The starting design was a 120-residue nanobody, seated with its CDR1 and CDR2 loops against a helix and adjoining loop of a bacterial HTH cro/C1-type domain-containing protein.

Target sequence: MIPKRLRIARELADMSQEDLAAAAGVSEETGSSRISHYEHGRHRPKFELVCQLARVLNVPEGYFYTLDDSFAEAMLKLYAGEIVQWKKPVSEPS

Starting nanobody: EVQLVESGGGVVQPGGSLRLSCAASGFTLSKNVMYWYRQAAGIERELIARIRVIYKTAYVDSVKGRFTISRDNSENTMYLQMNSLRAEDTGLYYCAKGRGPTTSLEGYIWGQGTLVTVSS

Structure prediction before any mutation:
């Protein structure tokens, strides 16, 4: 899971780390610190927890594994029912 | 299908009270940050109250002490108790579920709105 995707999705949902922990059923005593560790890349959540986080945050699971920022944003718009006309950016030769 | 349905709006005199309801379907209301917005004629929608997953509430200054947001998890319903109503509270009231409270409304799920009119 890409850590910044968790933070972005949580912030878009207007959730604190404590809110997300509570909604996802993560331990009440350590839940917010576990979310913080996932967002900083200190620990990787198991895929079952990633699926639960995706449900809570209303994002597709693939969002958490998409490196391209513009495509990740397009995924969220499509998932929300928006019409999306995303095109792969034209890469200039390096 | 995710839906929000507001009810409870009406005409009331200044100083009166109303209780708005927001019935949610297709998702668990208590696992989401939920909002009340209002819109007066010619003005953009204004966030007025928020309830967090951990049952923390916040209000804009103009309604603090007069309005109370709450929820009933067994009914999957959110409420806005409005007391000491003023003419300036007149507007269309929306409940909302969404992403980001202020900069983009595209990701929000909105109800149809319920009209509140405060007049003598």
């Amino acid at each position: 899971m890409i850590p910044k995707r968790l933070r972005i999705a949580r912030e878009l949902a207007d959730m604190s780390q404590e809110d997300l922990a509570a909604a996802a059923g993560v331990s009440e005593e350590t839940g917010s610190s576990r979310i913080s560790h996932y967002e900083h890349g200190r620990h990787r959540p198991k895929f079952e927890l990633v699926c639960q986080l995706a449900r809570v945050l209303n994002v597709p699971e693939g969002y958490f594994y998409t490196l391209d920022d513009s495509f990740a944003e397009a995924m969220l718009k499509l998932y929300a029912g928006e019409i999306v006309q995303w095109k792969k950016p034209v890469s200039e030769p390096s | 299908e995710v839906q929000l349905v507001e009810s409870g709006g009406g005409v009331v005199q200044p100083g009166g009270s109303l209780r708005l309801s927001c019935a949610a379907s297709g998702f668990t209301l208590s696992k989401n940050v939920m909002y009340w917005y209002r819109q007066a004629a010619g003005i953009e929608r204004e966030l007025i109250a928020r309830i967090r997953v951990i049952y923390k509430t916040a209000y804009v200054d103009s309604v603090k002490g007069r309005f109370t947001i709450s929820r009933d998890n067994s009914e999957n319903t959110m409420y806005l108790q409005m007391n000491s109503l003023r003419a300036e509270d007149t507007g269309l009231y929306y409940c909302a579920k969404g992403r980001g409270p202020t900069t983009s409304l595209e990701g929000y799920i909105w109800g149809q709105g319920t009209l509140v009119t405060v007049s003598s």

All structures and binding effects described here were computed, not measured. Numbering runs sequentially along each chain, without an antibody scheme.

The binder's Tyr35 hydrogen-bonded to target Asp14, Arg50 formed a salt bridge with the same aspartate, and Arg52 paired with both it and target Asp19. Binder Val53 and Ile54 made backbone hydrogen bonds to target Asp19 and lay along its helix. In CDR1, Lys31 rested against target Ala23, and Val33 against target Met15. Each variant changed the binder and was compared with the baseline, the best design up to that point.

The R50Y+K56T variant was predicted to bind the target more weakly. Binder Arg50 had paired with target Asp14, whereas Lys56 had no stable contact, and the variant could not be placed reliably. Loss of the charge pair was a plausible cause, but neither change was tested alone.

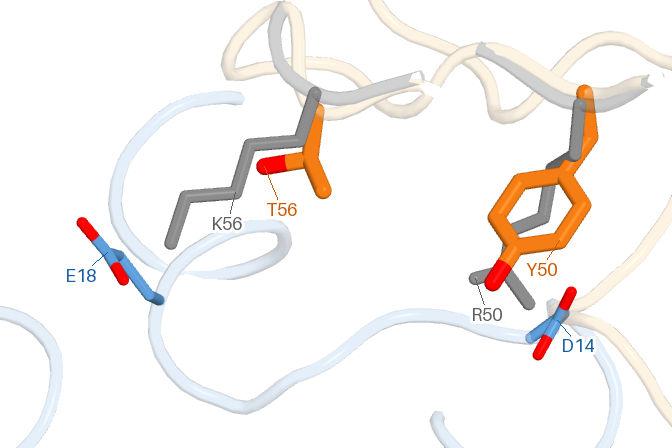
R50Y+K56T overlaid on the earlier pose near target Asp14 and Glu18, with old side chains gray, new ones orange and target residues blue. Each close-up shows one of several predicted models, with close polar atoms joined by dashes; the discussion ignores those that don't recur across predictions.

With R52L+G100L, binding was expected to decrease relative to the baseline. Binder Arg52 had engaged target Asp14 and Asp19, while Gly100 in CDR3 only grazed target Leu12 and Ala13. No dependable pose emerged. Leucine cannot form arginine's salt bridges, though added bulk at position 100 may also have mattered.

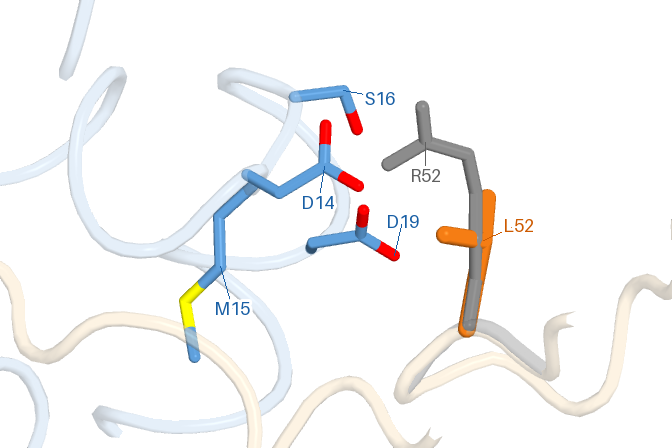
R52L overlaid on the earlier pose, with target Asp14, Met15, Ser16 and Asp19.

In the K31V variant, modelled recognition of the target was poorer. Binder Lys31 had leaned on target Ala23, and with the shorter, uncharged valine the binder's placement became uncertain. That modest contact did not by itself explain the result.

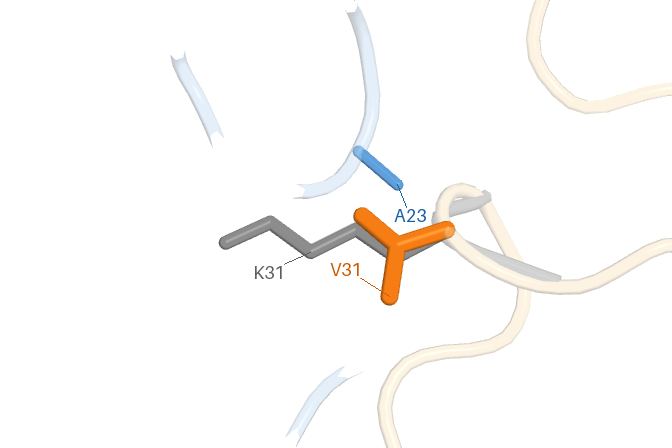
K31V overlaid on the earlier pose, beside target Ala23.

Modelling indicated that I54T+Y55G strengthened the interface, and this variant became the baseline. Binder Thr54 kept isoleucine's packing against target Glu18 and Asp19 and its backbone hydrogen bond to the latter. Neither tyrosine nor glycine at position 55 held a lasting contact, but neighbouring Lys56 gained a salt bridge to target Glu18. Glycine may have let CDR2 settle differently, although the credit could not be assigned to either change.

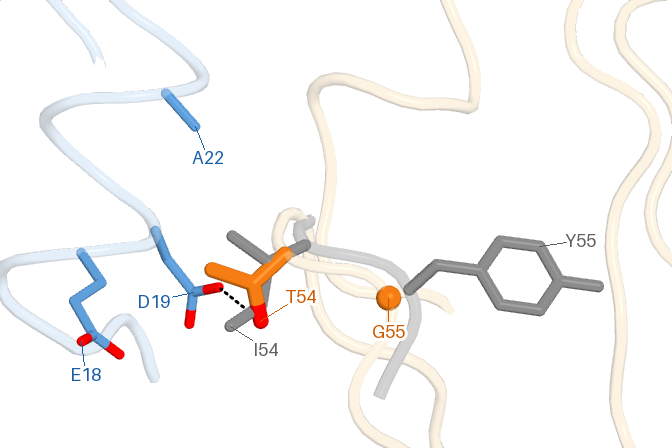
I54T+Y55G with target Glu18, Asp19 and Ala22.

Next came K31R+P101R, which hurt predicted binding. Pro101 in CDR3 had nestled against target Leu12, Val59 and Leu76, whereas Arg101 only brushed Leu12. Binder Arg31 made glancing contact with target Met15 and Ala23, and the pose shifted. A long, charged side chain probably suited proline's hydrophobic patch poorly, but the two effects were not separated.

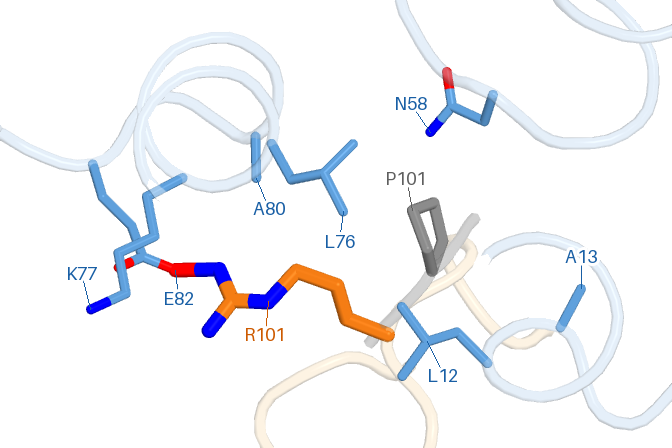
P101R among target residues including Leu12, Leu76 and Ala80.

Binding was computed for A58E, which helped and was carried forward. Neither alanine nor glutamate at this CDR2 position touched the target consistently. Elsewhere, binder Lys31 lost its packing against target Ala23, and binder Arg52 lost its salt bridge to target Asp14. The contacts did not explain the gain.

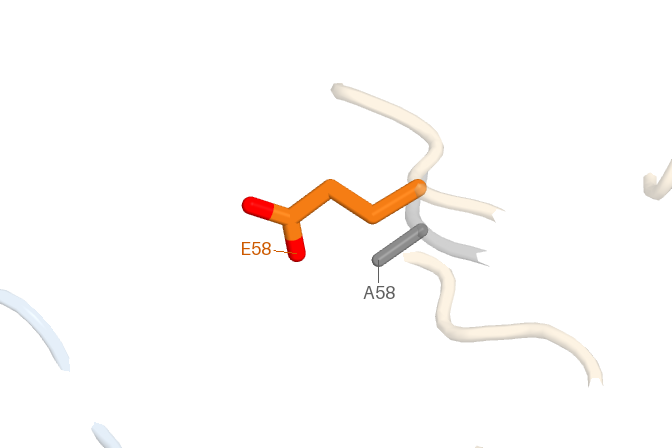
A58E, with no target residue close enough to be drawn.

All told, the R99K variant was predicted to bind about as well as the baseline, which kept Arg99. Both versions of this CDR3 residue hydrogen-bonded to target Asn58 through their main chain, a kind of contact that can survive a side-chain swap.

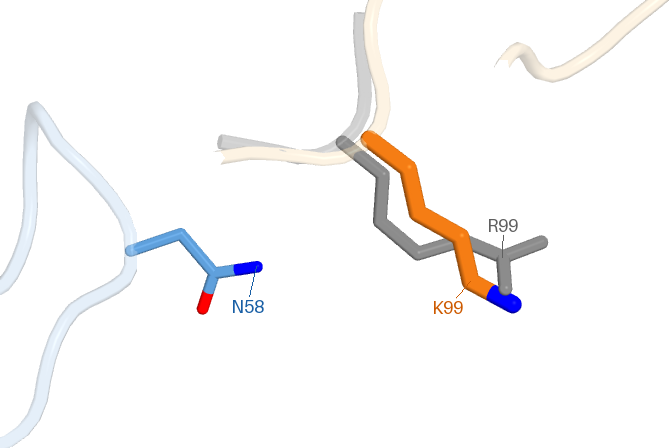
R99K beside target Asn58.

With R52L alone, binding was expected to fall far below the baseline. Binder Arg52 had hydrogen-bonded to the backbone of target Asp14, and had both packed against and paired with target Asp19. The leucine variant had no trustworthy pose. This isolated change suggested that the acidic site needed arginine's reach, charge and hydrogen-bond donors.

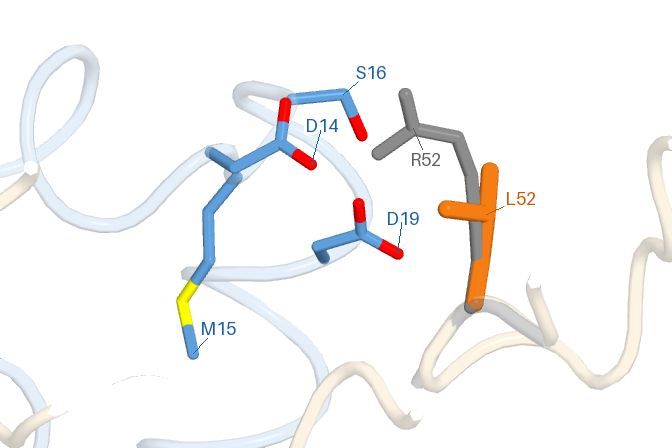
R52L overlaid on the earlier pose, near target Asp14, Met15, Ser16 and Asp19.

In the T54V variant, predicted recognition was essentially intact, and Thr54 stayed in the baseline. Valine retained the packing against target Glu18 and the backbone hydrogen bond to target Asp19, though it no longer packed on that aspartate. Binder Arg50 gained packing against target Asp14, while binder Arg99 lost its bond to target Asn58. Since valine resembles threonine in shape, the hydroxyl appeared dispensable.

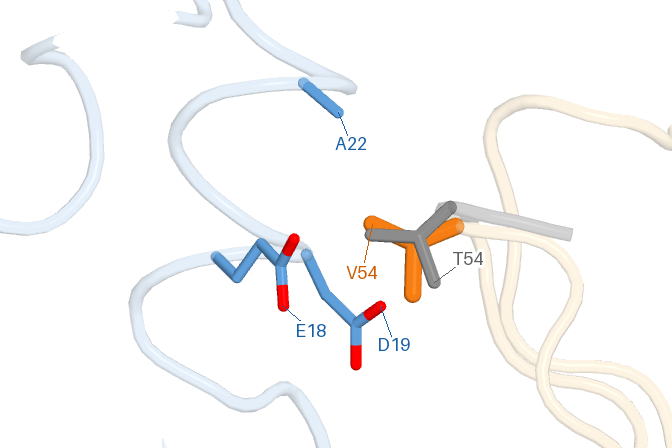
T54V with target Glu18, Asp19 and Ala22.

According to the model, G98K strengthened the interface, and it joined the baseline. Gly98 in CDR3 had made no persistent contact, but lysine hydrogen-bonded to the backbone of target Leu12 and lay against target Ala13. Binder Arg52 regained its salt bridge to target Asp14, and binder Arg99 now packed against target Ala80 and bonded to its backbone. Lysine probably suited this spot because the end of a helix exposes carbonyl oxygens to a positively charged donor.

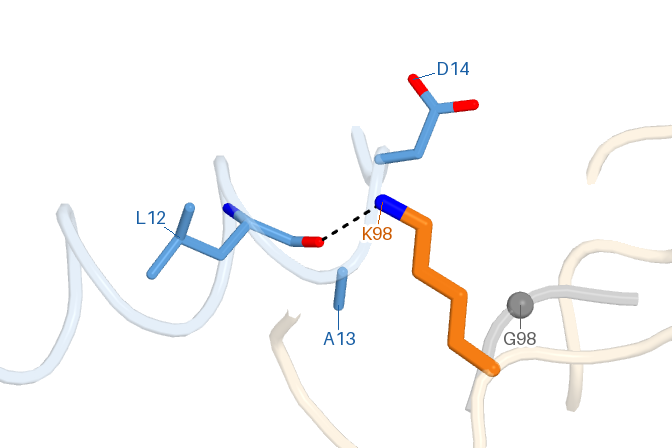
G98K with target Leu12, Ala13 and Asp14.

The next change, T54S, hurt predicted binding. Serine kept the backbone hydrogen bond to target Asp19 but gave up threonine's packing on that residue and target Glu18. Binder Val53 lost its bond to target Asp19 and its packing on target Ala22, and binder Arg52 lost its salt bridge to target Asp14. Read alongside the valine result, this suggested that a branched side chain helped seat CDR2.

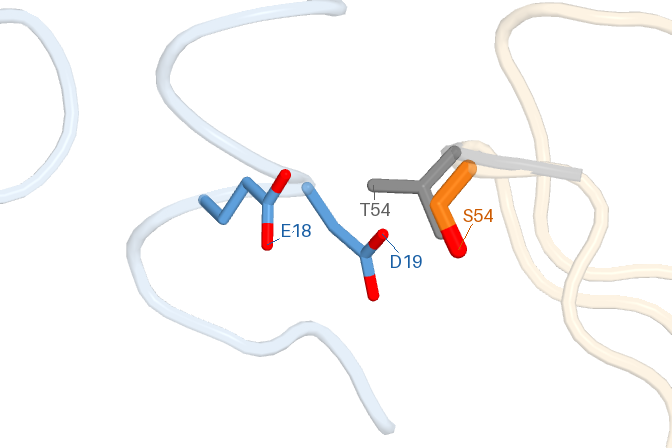
T54S beside target Glu18 and Asp19.

Binding was modelled for T102D, which weakened it. Thr102 in CDR3 had shared a main-chain hydrogen bond with target Leu12 and also bonded to target Glu82. Aspartate lost both and put a negative charge near that glutamate, making repulsion a likely factor. Binder Arg99 also let go of target Ala80, and binder Pro101 of target Ala9.

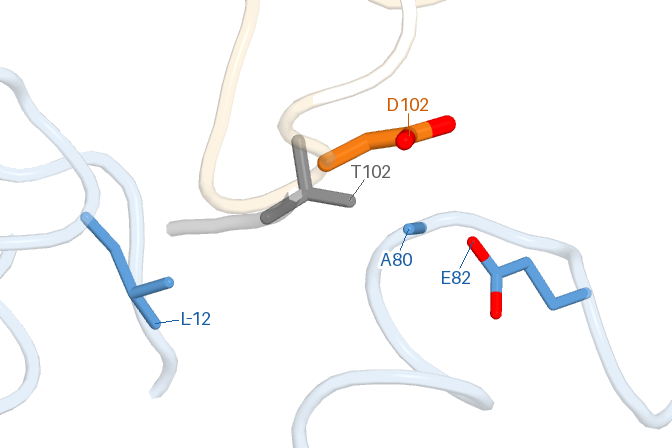
T102D with target Leu12, Ala80 and Glu82.

The T102R variant was predicted to bind more weakly too. Arginine formed a salt bridge with target Glu82 and packed against target Ala80, but threonine's main-chain bond to target Leu12 vanished. Binder Arg99 lost its hold on target Ala80, and binder Arg52 its salt bridge to target Asp14. A complementary charge apparently could not replace the fit of a small, neutral residue.

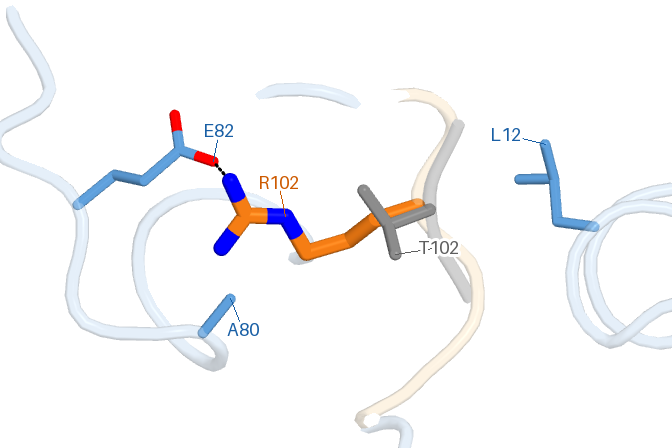
T102R with target Leu12, Ala80 and Glu82.

With K98P, binding was expected to drop sharply. Proline lost lysine's hydrogen bond to target Leu12 and scarcely reached target Ala13. Binder Arg99 and Pro101 also lost contact with target Ala80 and Ala9, respectively. Proline has no hydrogen-bond donor, and its rigid ring may have distorted CDR3.

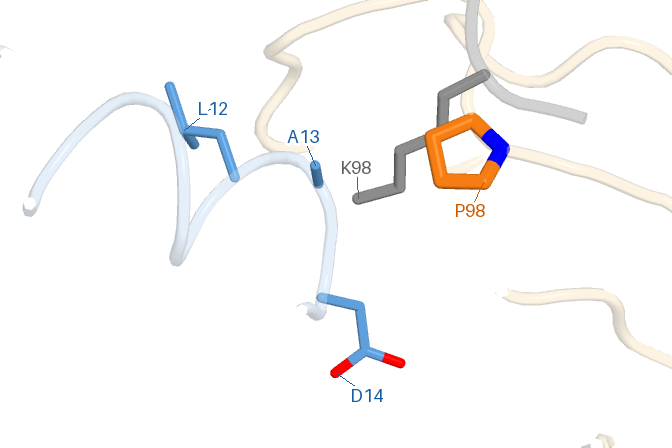
K98P with target Leu12, Ala13 and Asp14.

In the V33A variant, computed recognition was far poorer. In the baseline, binder Val33 only lightly touched target Ala13, Asp14 and Met15, yet alanine left the complex without a reliable pose. Such faint contacts did not account for so large a loss, though valine may have supported neighbouring binder side chains.

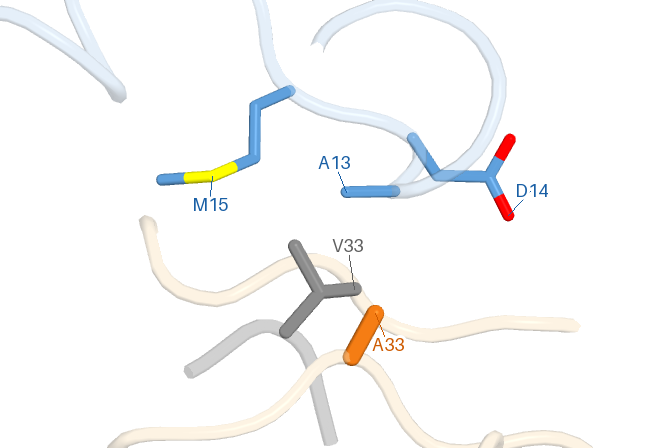
V33A overlaid on the earlier pose, with target Ala13, Asp14 and Met15.

Modelling indicated that K31E+Y35N greatly weakened the interface. Binder Lys31 had skimmed target Met15 and Ala23, and its glutamate replacement found a salt bridge with target Arg55. Binder Asn35, however, lost tyrosine's hydrogen bond to target Asp14. Elsewhere in the binder, Lys56 and Lys98 gained contacts, while Arg52, Arg99 and Thr102 lost polar ones. New salt bridges did not ensure a better design, and neither change could be blamed alone.

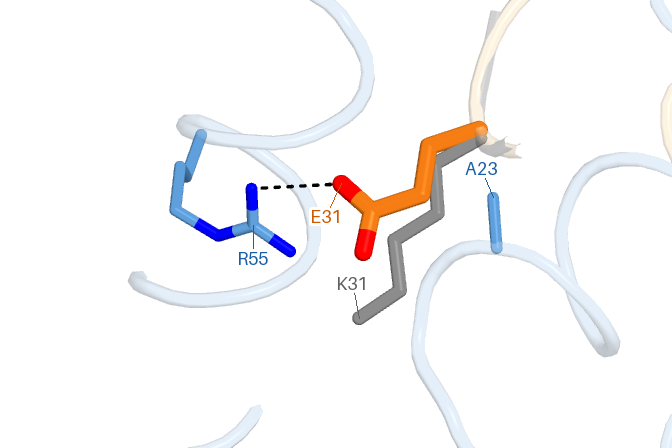
K31E with target Ala23 and Arg55.

Then came G107N, which left predicted binding about level and was not kept. Gly107 in CDR3 had sat at the fringe of target Ala80 and Glu82. Asparagine hydrogen-bonded to that glutamate, but binder Thr102 lost its own bond to it, and binder Arg99 released target Ala80. The gain and losses seemed to cancel.

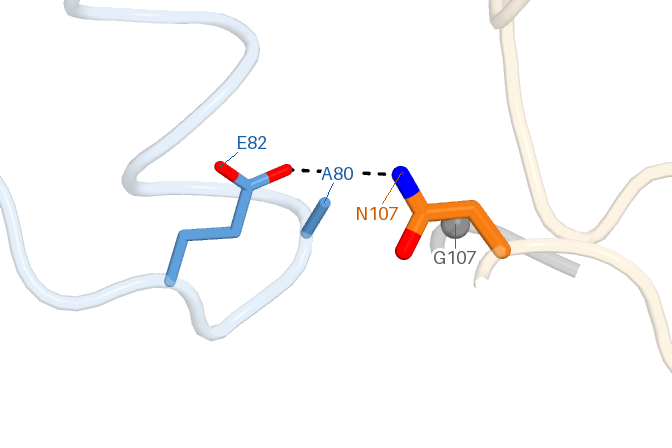
G107N with target Ala80 and Glu82.

Binding was computed for Y35R, which hurt it severely. Arginine replaced tyrosine's hydrogen bond to target Asp14 with a salt bridge. Meanwhile, binder Thr102 lost its bonds to target Leu12 and Glu82, and binder Arg99 its bond to target Ala80. With binder Arg50 and Arg52 already at that aspartate, another arginine may have crowded the site and unsettled CDR3.

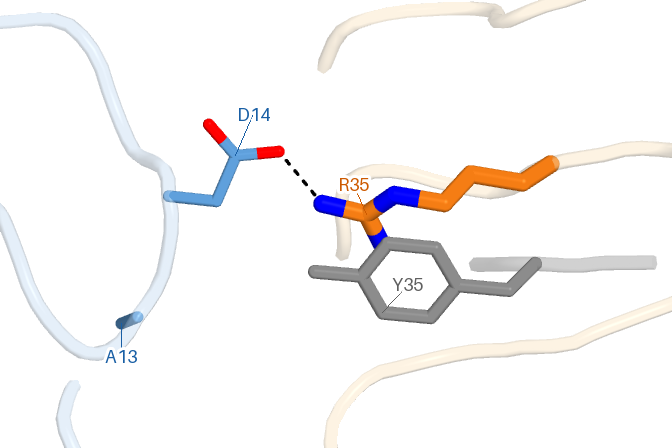
Y35R beside target Ala13 and Asp14.

Overall, the G107A variant was predicted to bind much like the baseline, so glycine stayed. Alanine turned a marginal contact with target Glu82 into packing, with no evident benefit. As with asparagine, this position seemed to have room to spare.

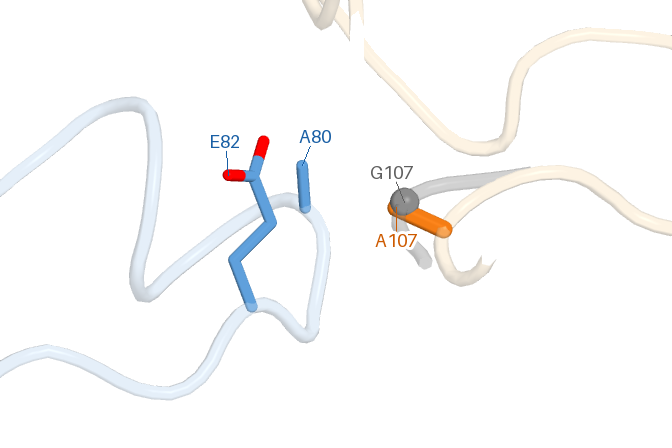
G107A with target Ala80 and Glu82.

The best design carried I54T+Y55G+A58E+G98K. It had a confidently modelled interface and was predicted to bind far better than the start.

Final nanobody: EVQLVESGGGVVQPGGSLRLSCAASGFTLSKNVMYWYRQAAGIERELIARIRVTGKTEYVDSVKGRFTISRDNSENTMYLQMNSLRAEDTGLYYCAKKRGPTTSLEGYIWGQGTLVTVSS

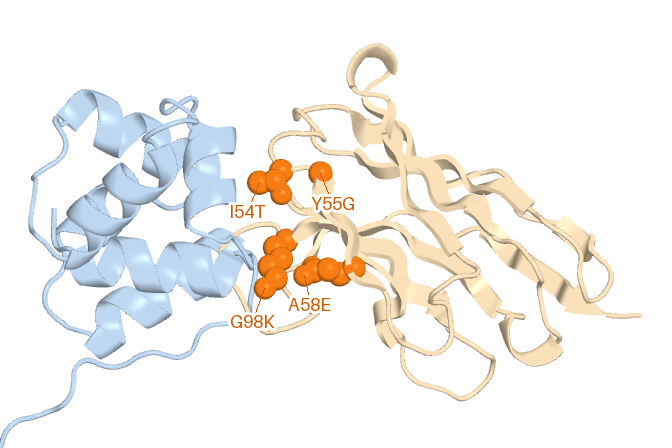
The whole final complex, with the target pale blue, the binder pale orange and side chains that differ from the start as orange spheres.

The predictions favored a binder that met target Asp14 and Asp19 with arginines at positions 50 and 52 and a neutral hydrogen-bonding tyrosine at 35. Along the adjacent target helix, they favored binder Val53 and a branched threonine or valine at 54. In CDR3, the preferred arrangement had Lys98 reaching the backbone of target Leu12, Arg99 against target Ala80, Pro101 on the hydrophobic patch of target Ala9, Leu12, Val59 and Leu76, and a small, polar Thr102 linking target Leu12 and Glu82. Binder Glu106 added a hydrogen bond to the backbone of target Ile83.

Among binder residues with little direct contact, the predictions favored keeping Lys31, Val33 and Glu58, while Gly55 was tested only together with Thr54, and position 107 tolerated alanine or asparagine. They disfavored leucine at 52, smaller side chains at 33 or 54, proline at 98, either charge at 102 and arginine at 35, even where the change created a salt bridge.